The starting design is a small helical protein of 89 residues, modelled against a RidA family protein from Actinomadura. No binder described here has been made or tested: the structures are computed, and so is every verdict on binding.

Target sequence: MTEKITRINPEGLHETPGYHHITVVEAGRTAHLAGQCPVGLDGEVVGVGDLDAQIDQVVVNSMAALRAVEAGPEDVVRSVIYVASGDQKVLGHAWARLADSPLAEAFTTASTLLGVAQLGFSDQLIEIDLTAAL
Starting binder sequence: QSIEDIIDRAEALAAQNKKYRFLRKAADWYERYANATDPAERHRALLYGVAIIEFYRKDTDPEVRSLLAKMDAFLQEHPEDYAAVKKQQ

The predicted pose of the binder on its target:
Amino acid sequence: MTEKITRINPEGLHETPGYHHITVVEAGRTAHLAGQCPVGLDGEVVGVGDLDAQIDQVVVNSMAALRAVEAGPEDVVRSVIYVASGDQKVLGHAWARLADSPLAEAFTTASTLLGVAQLGFSDQLIEIDLTAAL
Amino acid sequence: QSIEDIIDRAEALAAQNKKYRFLRKAADWYERYANATDPAERHRALLYGVAIIEFYRKDTDPEVRSLLAKMDAFLQEHPEDYAAVKKQQ
Repeated sequence: MTEKITRINPEGLHETPGYHHITVVEAGRTAHLAGQCPVGLDGEVVGVGDLDAQIDQVVVNSMAALRAVEAGPEDVVRSVIYVASGDQKVLGHAWARLADSPLAEAFTTASTLLGVAQLGFSDQLIEIDLTAAL
Repeated sequence: QSIEDIIDRAEALAAQNKKYRFLRKAADWYERYANATDPAERHRALLYGVAIIEFYRKDTDPEVRSLLAKMDAFLQEHPEDYAAVKKQQ
């Protein structure tokens, strides 16, 4: 049996809060999504000063991008979450909110969570990079 | 009861074709909206449900169109909440 995607938490590595240490992908097509930002259809950042609103918009945008290539959150093989904050509690909050969203399965794969000083759009508080196996 | 019909129809579509698995997710968020009492949670759940169903507006499958009509009828019962989430769209 050949599975397209295999997720592994081996003995000898710490327990994780939901992600897998290793994701193995069989050869095939890969979709590399541009970093998804909390920008609405009007081109403006949604929820200035409101991290929760921005997380929700990034979730919506990420789902739309995955849908465009007929992928779902369960097809995501790598995710990186950037939060414009130096506060670990804010990072943990963003992780928890993402894990309680329609995008949740995207964060069971190989995942990285980072606090950063700035993101690319003015007033942007969150961005996520996703890679999906097609 | 109306939510139960939406969930059952969405589940059947998702079982038939992988591209409809998001409709099942939308149905789950409609259910979460219907059951939540906290205004922020209601807003969030409806935002997700409404955003997802928009992916399917051009789908010509009669079963999909029928399901979207049921989901739209549900939204018409909640016009102020629907208007609030549309502002983010």

In the model, two binder helices do most of the work. Helix 2 brings Arg21, Phe22, Lys25, Trp29 and Arg32; helix 3 brings Arg44, Tyr48, Ala51, Ile52, Phe55 and Tyr56. They face a target surface of mixed character. Its greasy part includes Val59, Val60, Met63 and Pro102, and around that lie acidic residues: Asp56, Glu74, Asp100 and Glu105. The binder's Tyr48 and Phe55 rest on the greasy part, while its Lys25, Arg32 and Arg44 pair with acids.

This design is the first baseline. Each candidate below changes the current baseline, and replaces it only if predicted to bind better. Try to guess each answer before reading on.

Would ordering a candidate with lysine in place of Arg32 and glycine in place of Arg44 give a better binder than the baseline?

Prediction: No, a far worse binder, so the baseline stays. In the baseline, Arg32 forms a salt bridge with target Asp100. Arg44 bridges target Asp56 and Asp100, and its side chain hydrogen-bonds to the backbone of target Arg97 and Asp100. With both substitutions, the model no longer places the binder reliably, so there are no new contacts to read. Glycine has no side chain to replace what Arg44 does, which probably matters, though the pair can't be separated.

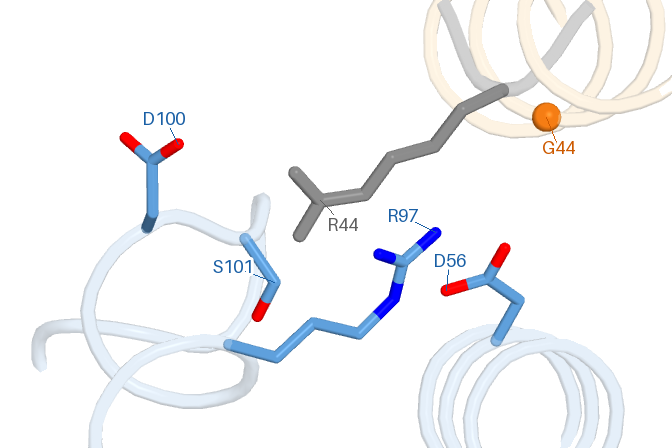
Close-up of glycine in place of Arg44, with the old side chain in gray, the new residue in orange and target residues Asp56, Arg97, Asp100 and Ser101 in blue. Each close-up shows one of several predicted models, with close polar atoms joined by dashes; only those that persist from model to model count as bonds in the text.

Briefly: tyrosine in place of Arg21, together with arginine in place of Gln89, and binding?

Prediction: Little or no effect, and the baseline stays. Arg21, on helix 2, rests against target Glu74; Tyr21 has no lasting contact with the target. Gln89, the binder's last residue, only grazes target Leu41. Arg89 makes a backbone-to-backbone hydrogen bond there, but its positive charge sits near target Arg67. The small gain and the small losses may simply offset each other.

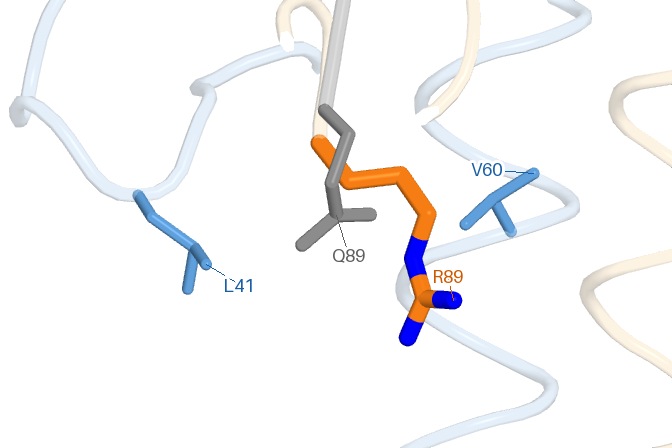
Close-up of arginine in place of Gln89, with target residues Leu41 and Val60.

Judge the candidate with serine in place of Lys18 and tryptophan in place of Arg44: does binding to the target drop?

Prediction: Yes, it drops a long way, and the baseline stays. Lys18 sits in a loop near target Lys4, a mildly unfavorable pairing of like charges. Arg44 holds the bridges to target Asp56 and Asp100. The candidate has no dependable placement, so its contacts are unknown. Tryptophan is large but uncharged, so it can't pair with those acids, a likely part of the trouble.

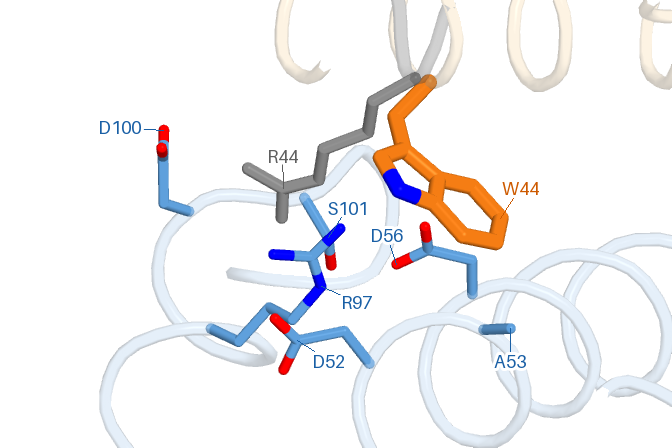
Close-up of tryptophan in place of Arg44, laid onto the earlier design's pose, with target residues Asp52, Ala53, Asp56, Arg97, Asp100 and Ser101.

It would help to know whether phenylalanine in place of Tyr48, with tryptophan in place of Phe55, loses or gains affinity relative to the baseline.

Prediction: It gains affinity, and this candidate becomes the baseline. Both positions are on helix 3. Phe48 gives up the tyrosine's hydrogen bond to target Asp56 but still lies against Asp56, Val59, Val60, Ser101 and Pro102. Trp55 keeps its predecessor's contacts with target Met63, Ala64 and Arg67, and its backbone now hydrogen-bonds to Arg67. Elsewhere, Trp29 loses touch with target Asp100 and Ile52 with Pro102. A larger aromatic at 55 may help, but the two changes arrive together.

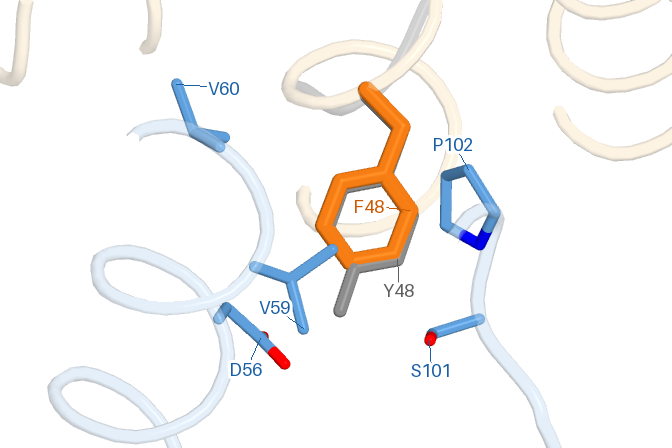
Close-up of phenylalanine in place of Tyr48, with target residues Asp56, Val59, Val60, Ser101 and Pro102.

Would ordering a candidate with valine in place of Leu47 and lysine in place of Phe48 give a better binder than the baseline?

Prediction: No, a far worse binder, and the baseline stays. Leu47 touches target Val60, and Phe48 covers the patch from Asp56 to Val60 along with Ser101 and Pro102. The candidate's placement is too uncertain to show what replaces them. Lysine brings a charge to a largely greasy spot, which probably costs more than nearby Asp56 can repay.

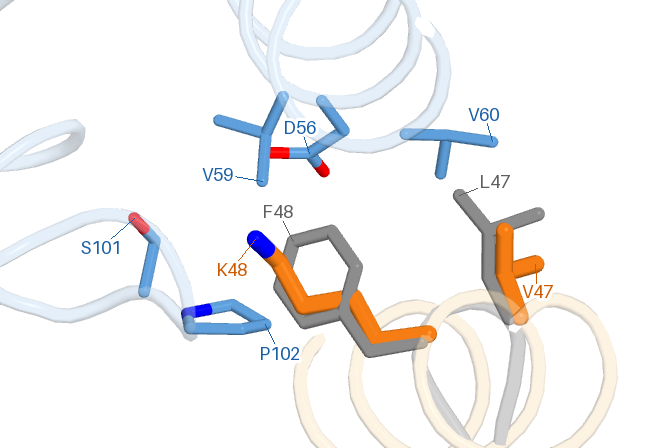
Close-up of valine in place of Leu47 and lysine in place of Phe48, laid onto the earlier design's pose, with target residues Asp56, Val59, Val60, Ser101 and Pro102.

Briefly: isoleucine in place of Phe22, together with arginine in place of Phe48, and binding?

Prediction: Impairs it severely, so the baseline stays. Phe22, on helix 2, lies against target Met63, Gly72 and Pro73, while Phe48 covers its own patch on helix 3's side. Two aromatic contacts are replaced at once, and the model loses its hold on the binder's position. Arginine's charge is likely a poor match for Val59, Val60 and Pro102; the share due to Ile22 is unknown.

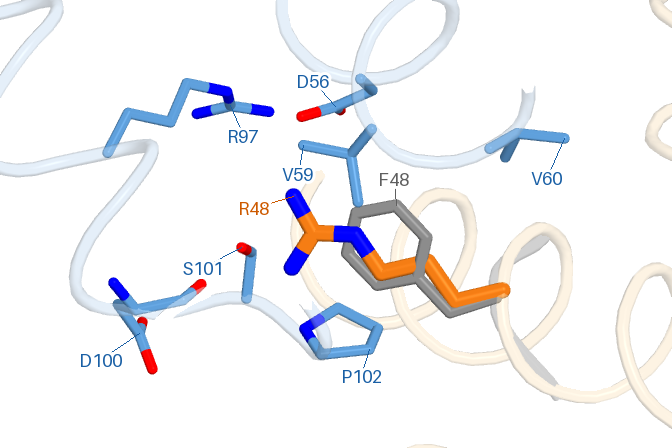
Close-up of arginine in place of Phe48, laid onto the earlier design's pose, with target residues Asp56, Val59, Val60, Arg97, Asp100, Ser101 and Pro102.

Judge the candidate with lysine in place of Arg32 and histidine in place of Arg44: does binding to the target drop?

Prediction: Yes, it drops sharply, and the baseline stays. Arg32 pairs with target Asp100, and Arg44 with both Asp56 and Asp100. No trustworthy complex is predicted for the candidate. Histidine is smaller than arginine and often uncharged, so it is probably a weaker partner for the acids. Lys32 keeps its positive charge, yet that doesn't rescue the pair.

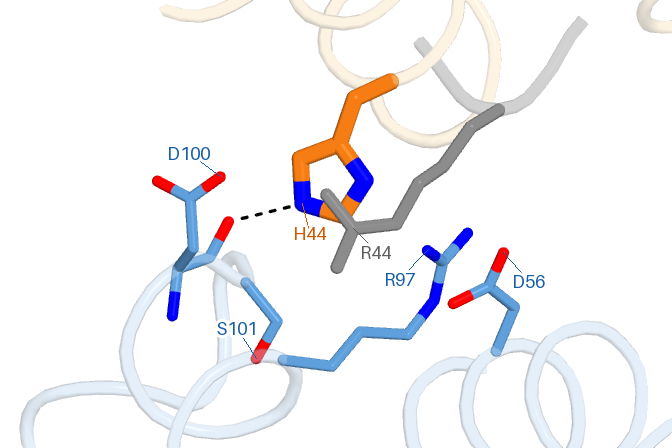
Close-up of histidine in place of Arg44, with target residues Asp56, Arg97, Asp100 and Ser101.

It would help to know whether threonine in place of Arg32, with isoleucine in place of Arg44, loses or gains affinity relative to the baseline.

Prediction: It loses a great deal of affinity, and the baseline stays. Both substitutions swap a positive side chain for a neutral one, opposite target Asp100 and Asp56. The binder's placement becomes unreliable. Losing both charges beside these acids is a plausible cause, though neither change is tested alone.

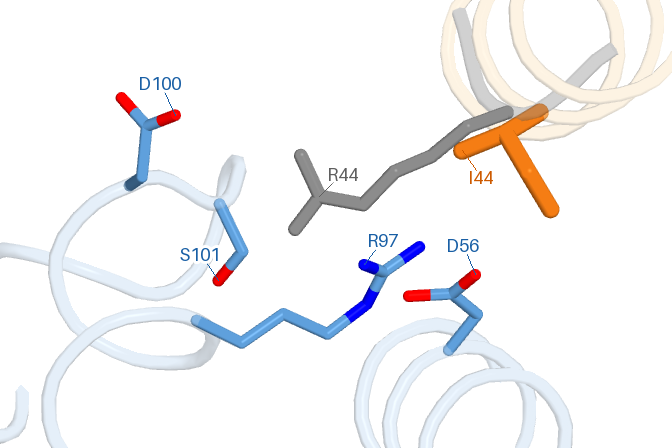
Close-up of isoleucine in place of Arg44, with target residues Asp56, Arg97, Asp100 and Ser101.

Would ordering a candidate with methionine in place of Arg32 and leucine in place of Phe48 give a better binder than the baseline?

Prediction: No, a far worse binder, and the baseline stays. This time the complex can still be read. Met32 has no lasting contact, so the salt bridge to target Asp100 is gone. Leu48 keeps only target Val59 and Pro102 from Phe48's wider set. Arg21 gains Glu74 and Ile52 gains Pro102, while Gln88 lets go of Val46. Leucine is greasy but smaller and not aromatic, which may explain its narrower coverage.

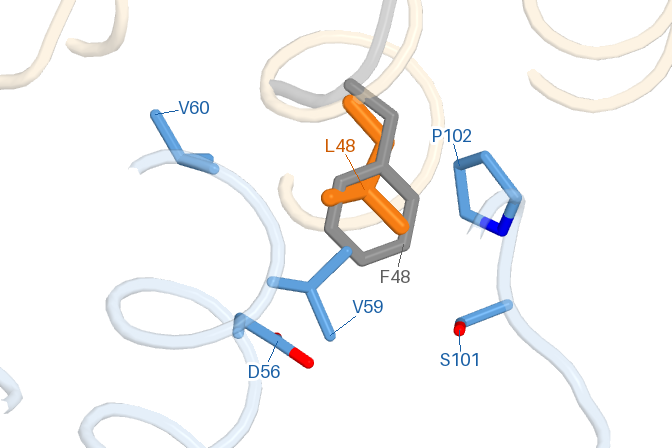
Close-up of leucine in place of Phe48, with target residues Asp56, Val59, Val60, Ser101 and Pro102.

Briefly: leucine in place of Tyr30, together with methionine in place of Leu47, and binding?

Prediction: Improves it, and this candidate becomes the baseline. Residue 30, on helix 2, has no lasting target contact before or after. On helix 3, Met47 keeps target Val60 and adds Asp56. Arg21 now reaches target Ala71 and Glu74, and Lys25 reaches Pro73, while Gln88 loses Val46. Methionine's longer side chain may account for the added reach at 47; what Leu30 contributes isn't visible in the contacts.

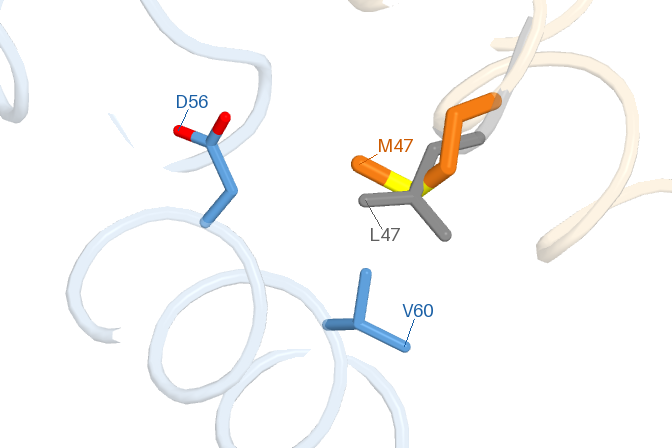
Close-up of methionine in place of Leu47, with target residues Asp56 and Val60.

Judge the candidate with leucine in place of both Arg44 and Phe48: does binding to the target drop?

Prediction: Yes, it drops heavily, and the baseline stays. One substitution removes the positive charge facing target Asp56 and Asp100; the other removes the aromatic ring over Val59, Val60 and Pro102. The model gives no firm placement. Leucine can supply neither the charge nor the ring, so both changes may contribute.

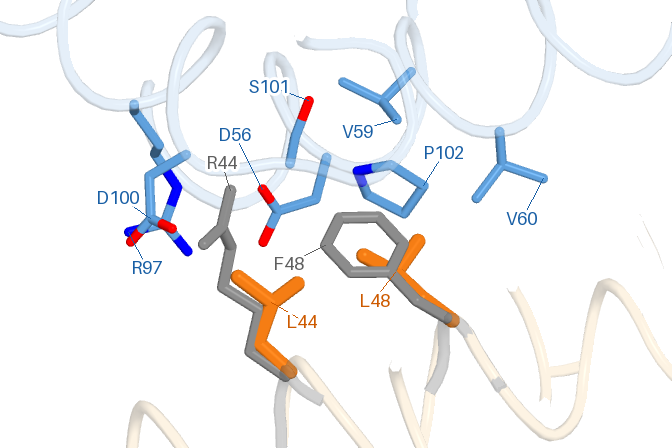
Close-up of leucine in place of Arg44 and Phe48, laid onto the earlier design's pose, with target residues Asp56, Val59, Val60, Arg97, Asp100, Ser101 and Pro102.

It would help to know whether lysine in place of Arg21, with glycine in place of Ala51, loses or gains affinity relative to the baseline.

Prediction: It loses affinity, and the baseline stays. In this baseline, Arg21 bridges target Glu74 and Asp75, hydrogen-bonds to the backbone of Glu70 and touches Ala71. Lys21 keeps only the bridge to Glu74. Ala51 rests on target Val60; Gly51, lacking a side chain, makes no lasting contact. Phe22, Ile52 and Trp55 each lose a contact too. The thinner interface fits the result, but doesn't say which change matters more.

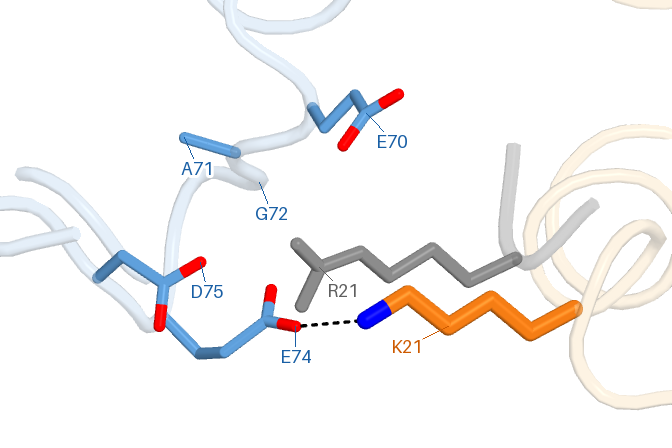
Close-up of lysine in place of Arg21, with target residues Glu70, Ala71, Gly72, Glu74 and Asp75.

Would ordering a candidate with glycine in place of Asn17 and leucine in place of Arg21 give a better binder than the baseline?

Prediction: Yes, a better binder, and it becomes the baseline. Residue 17, in a loop, has no lasting target contact either way. Leu21 gives up all of Arg21's polar contacts and touches only target Gly72. Nearby, though, Lys18 now rests on target Glu70 and bridges Asp75, and Phe22 adds Leu66. Lys18 may take over part of the charge pairing, but the contacts don't settle which substitution brings the gain.

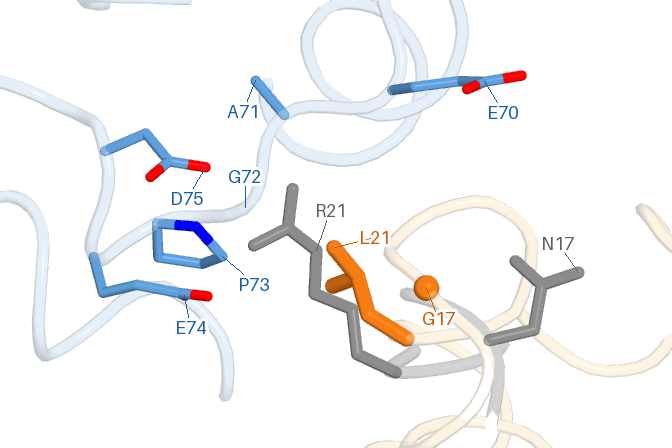
Close-up of glycine in place of Asn17 and leucine in place of Arg21, with target residues Glu70, Ala71, Gly72, Pro73, Glu74 and Asp75.

Briefly: lysine in place of Leu21, together with alanine in place of Ile52, and binding?

Prediction: Impairs it badly, so the baseline stays. Lys21 forms a salt bridge with target Glu105, yet Lys18 loses Glu70, and Phe22 loses Leu66 and Arg67. On helix 3, Ala52 only grazes Met63, where Ile52 sat firmly. The smaller alanine probably leaves this greasy spot poorly filled, and the new bridge doesn't make up the difference.

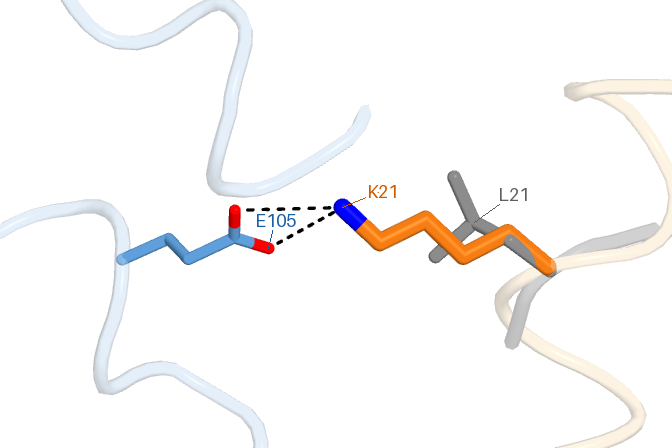
Close-up of lysine in place of Leu21, with the old binder laid onto the new pose and target residue Glu105.

Judge the candidate with histidine in place of Arg44 and methionine in place of Phe48: does binding to the target drop?

Prediction: Yes, it drops steeply, and the baseline stays. His44 hydrogen-bonds to target Asp56 and Arg97, but the salt bridge to Asp56 is gone. Met48 keeps Asp56, Val59 and Pro102 while losing Val60 and Ser101. The whole binder shifts: Lys18 and Leu21 lose their target contacts, while Phe22 and Ile52 gain Pro102. A hydrogen bond may be a weak substitute for arginine's charge pairing here.

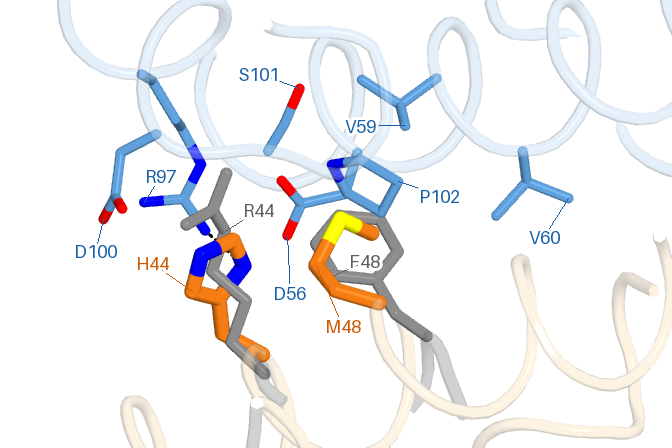
Close-up of histidine in place of Arg44 and methionine in place of Phe48, with target residues Asp56, Val59, Val60, Arg97, Asp100, Ser101 and Pro102.

It would help to know whether arginine in place of Lys25, with asparagine in place of Phe48, loses or gains affinity relative to the baseline.

Prediction: It loses affinity by a wide margin, and the baseline stays. Lys25 touches target Pro73 and Pro102 and bridges Glu105; Arg25, though also positive, holds none of these. Asn48 keeps only Pro102. The binder shifts, and Lys18 and Leu21 again lose their contacts. Asparagine is small and polar, probably a poor cover for a greasy patch.

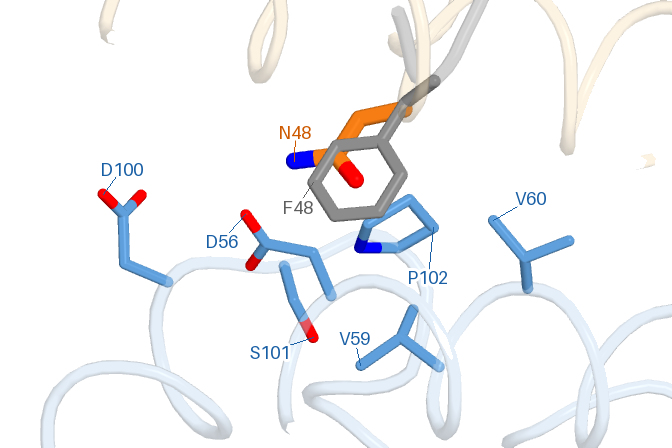
Close-up of asparagine in place of Phe48, with target residues Asp56, Val59, Val60, Asp100, Ser101 and Pro102.

The overall best is therefore the candidate that introduced Gly17 and Leu21, which also carries Leu30, Met47, Phe48 and Trp55 from earlier rounds. It is predicted to bind far better than the starting design.

Final binder sequence: QSIEDIIDRAEALAAQGKKYLFLRKAADWLERYANATDPAERHRALMFGVAIIEWYRKDTDPEVRSLLAKMDAFLQEHPEDYAAVKKQQ

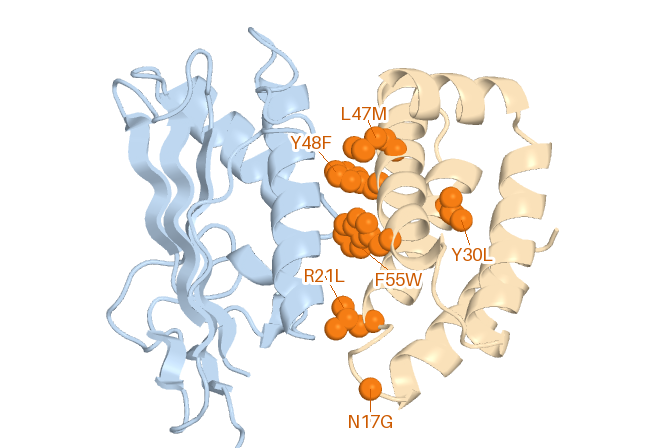
The whole final complex, with the target in pale blue, the binder in pale orange and the side chains that differ from the start as orange spheres.

What does this target want from a binder? At position 48, the predictions favor a large aromatic side chain over target Val59, Val60 and Pro102. Phenylalanine serves well without tyrosine's hydroxyl, while lysine, arginine, leucine, methionine and asparagine all appear in candidates that fall far behind. At 44, they favor arginine, facing target Asp56 and Asp100: glycine, tryptophan, histidine, isoleucine and leucine all come with large losses. Every one of those candidates carries a second substitution, so the pattern is suggestive rather than proven.

Arginine at 32, opposite target Asp100, and lysine at 25, near Glu105, look worth keeping, though their replacements are never tested alone. Around target Met63, the predictions favor well-filled greasy contacts: phenylalanine at 22, isoleucine at 52 and tryptophan at 55. Methionine at 47 and alanine at 51 also appear in the best design.

Position 21 is more forgiving. Leucine appears in a gain, tyrosine in a near tie and lysine in two losses, so a positive charge there doesn't seem essential, especially with Lys18 close to target Glu70 and Asp75. The predictions advise against putting charged or small polar groups over the greasy patch, removing the positive charge beside Asp56, or trimming side chains that fill the surface around Met63.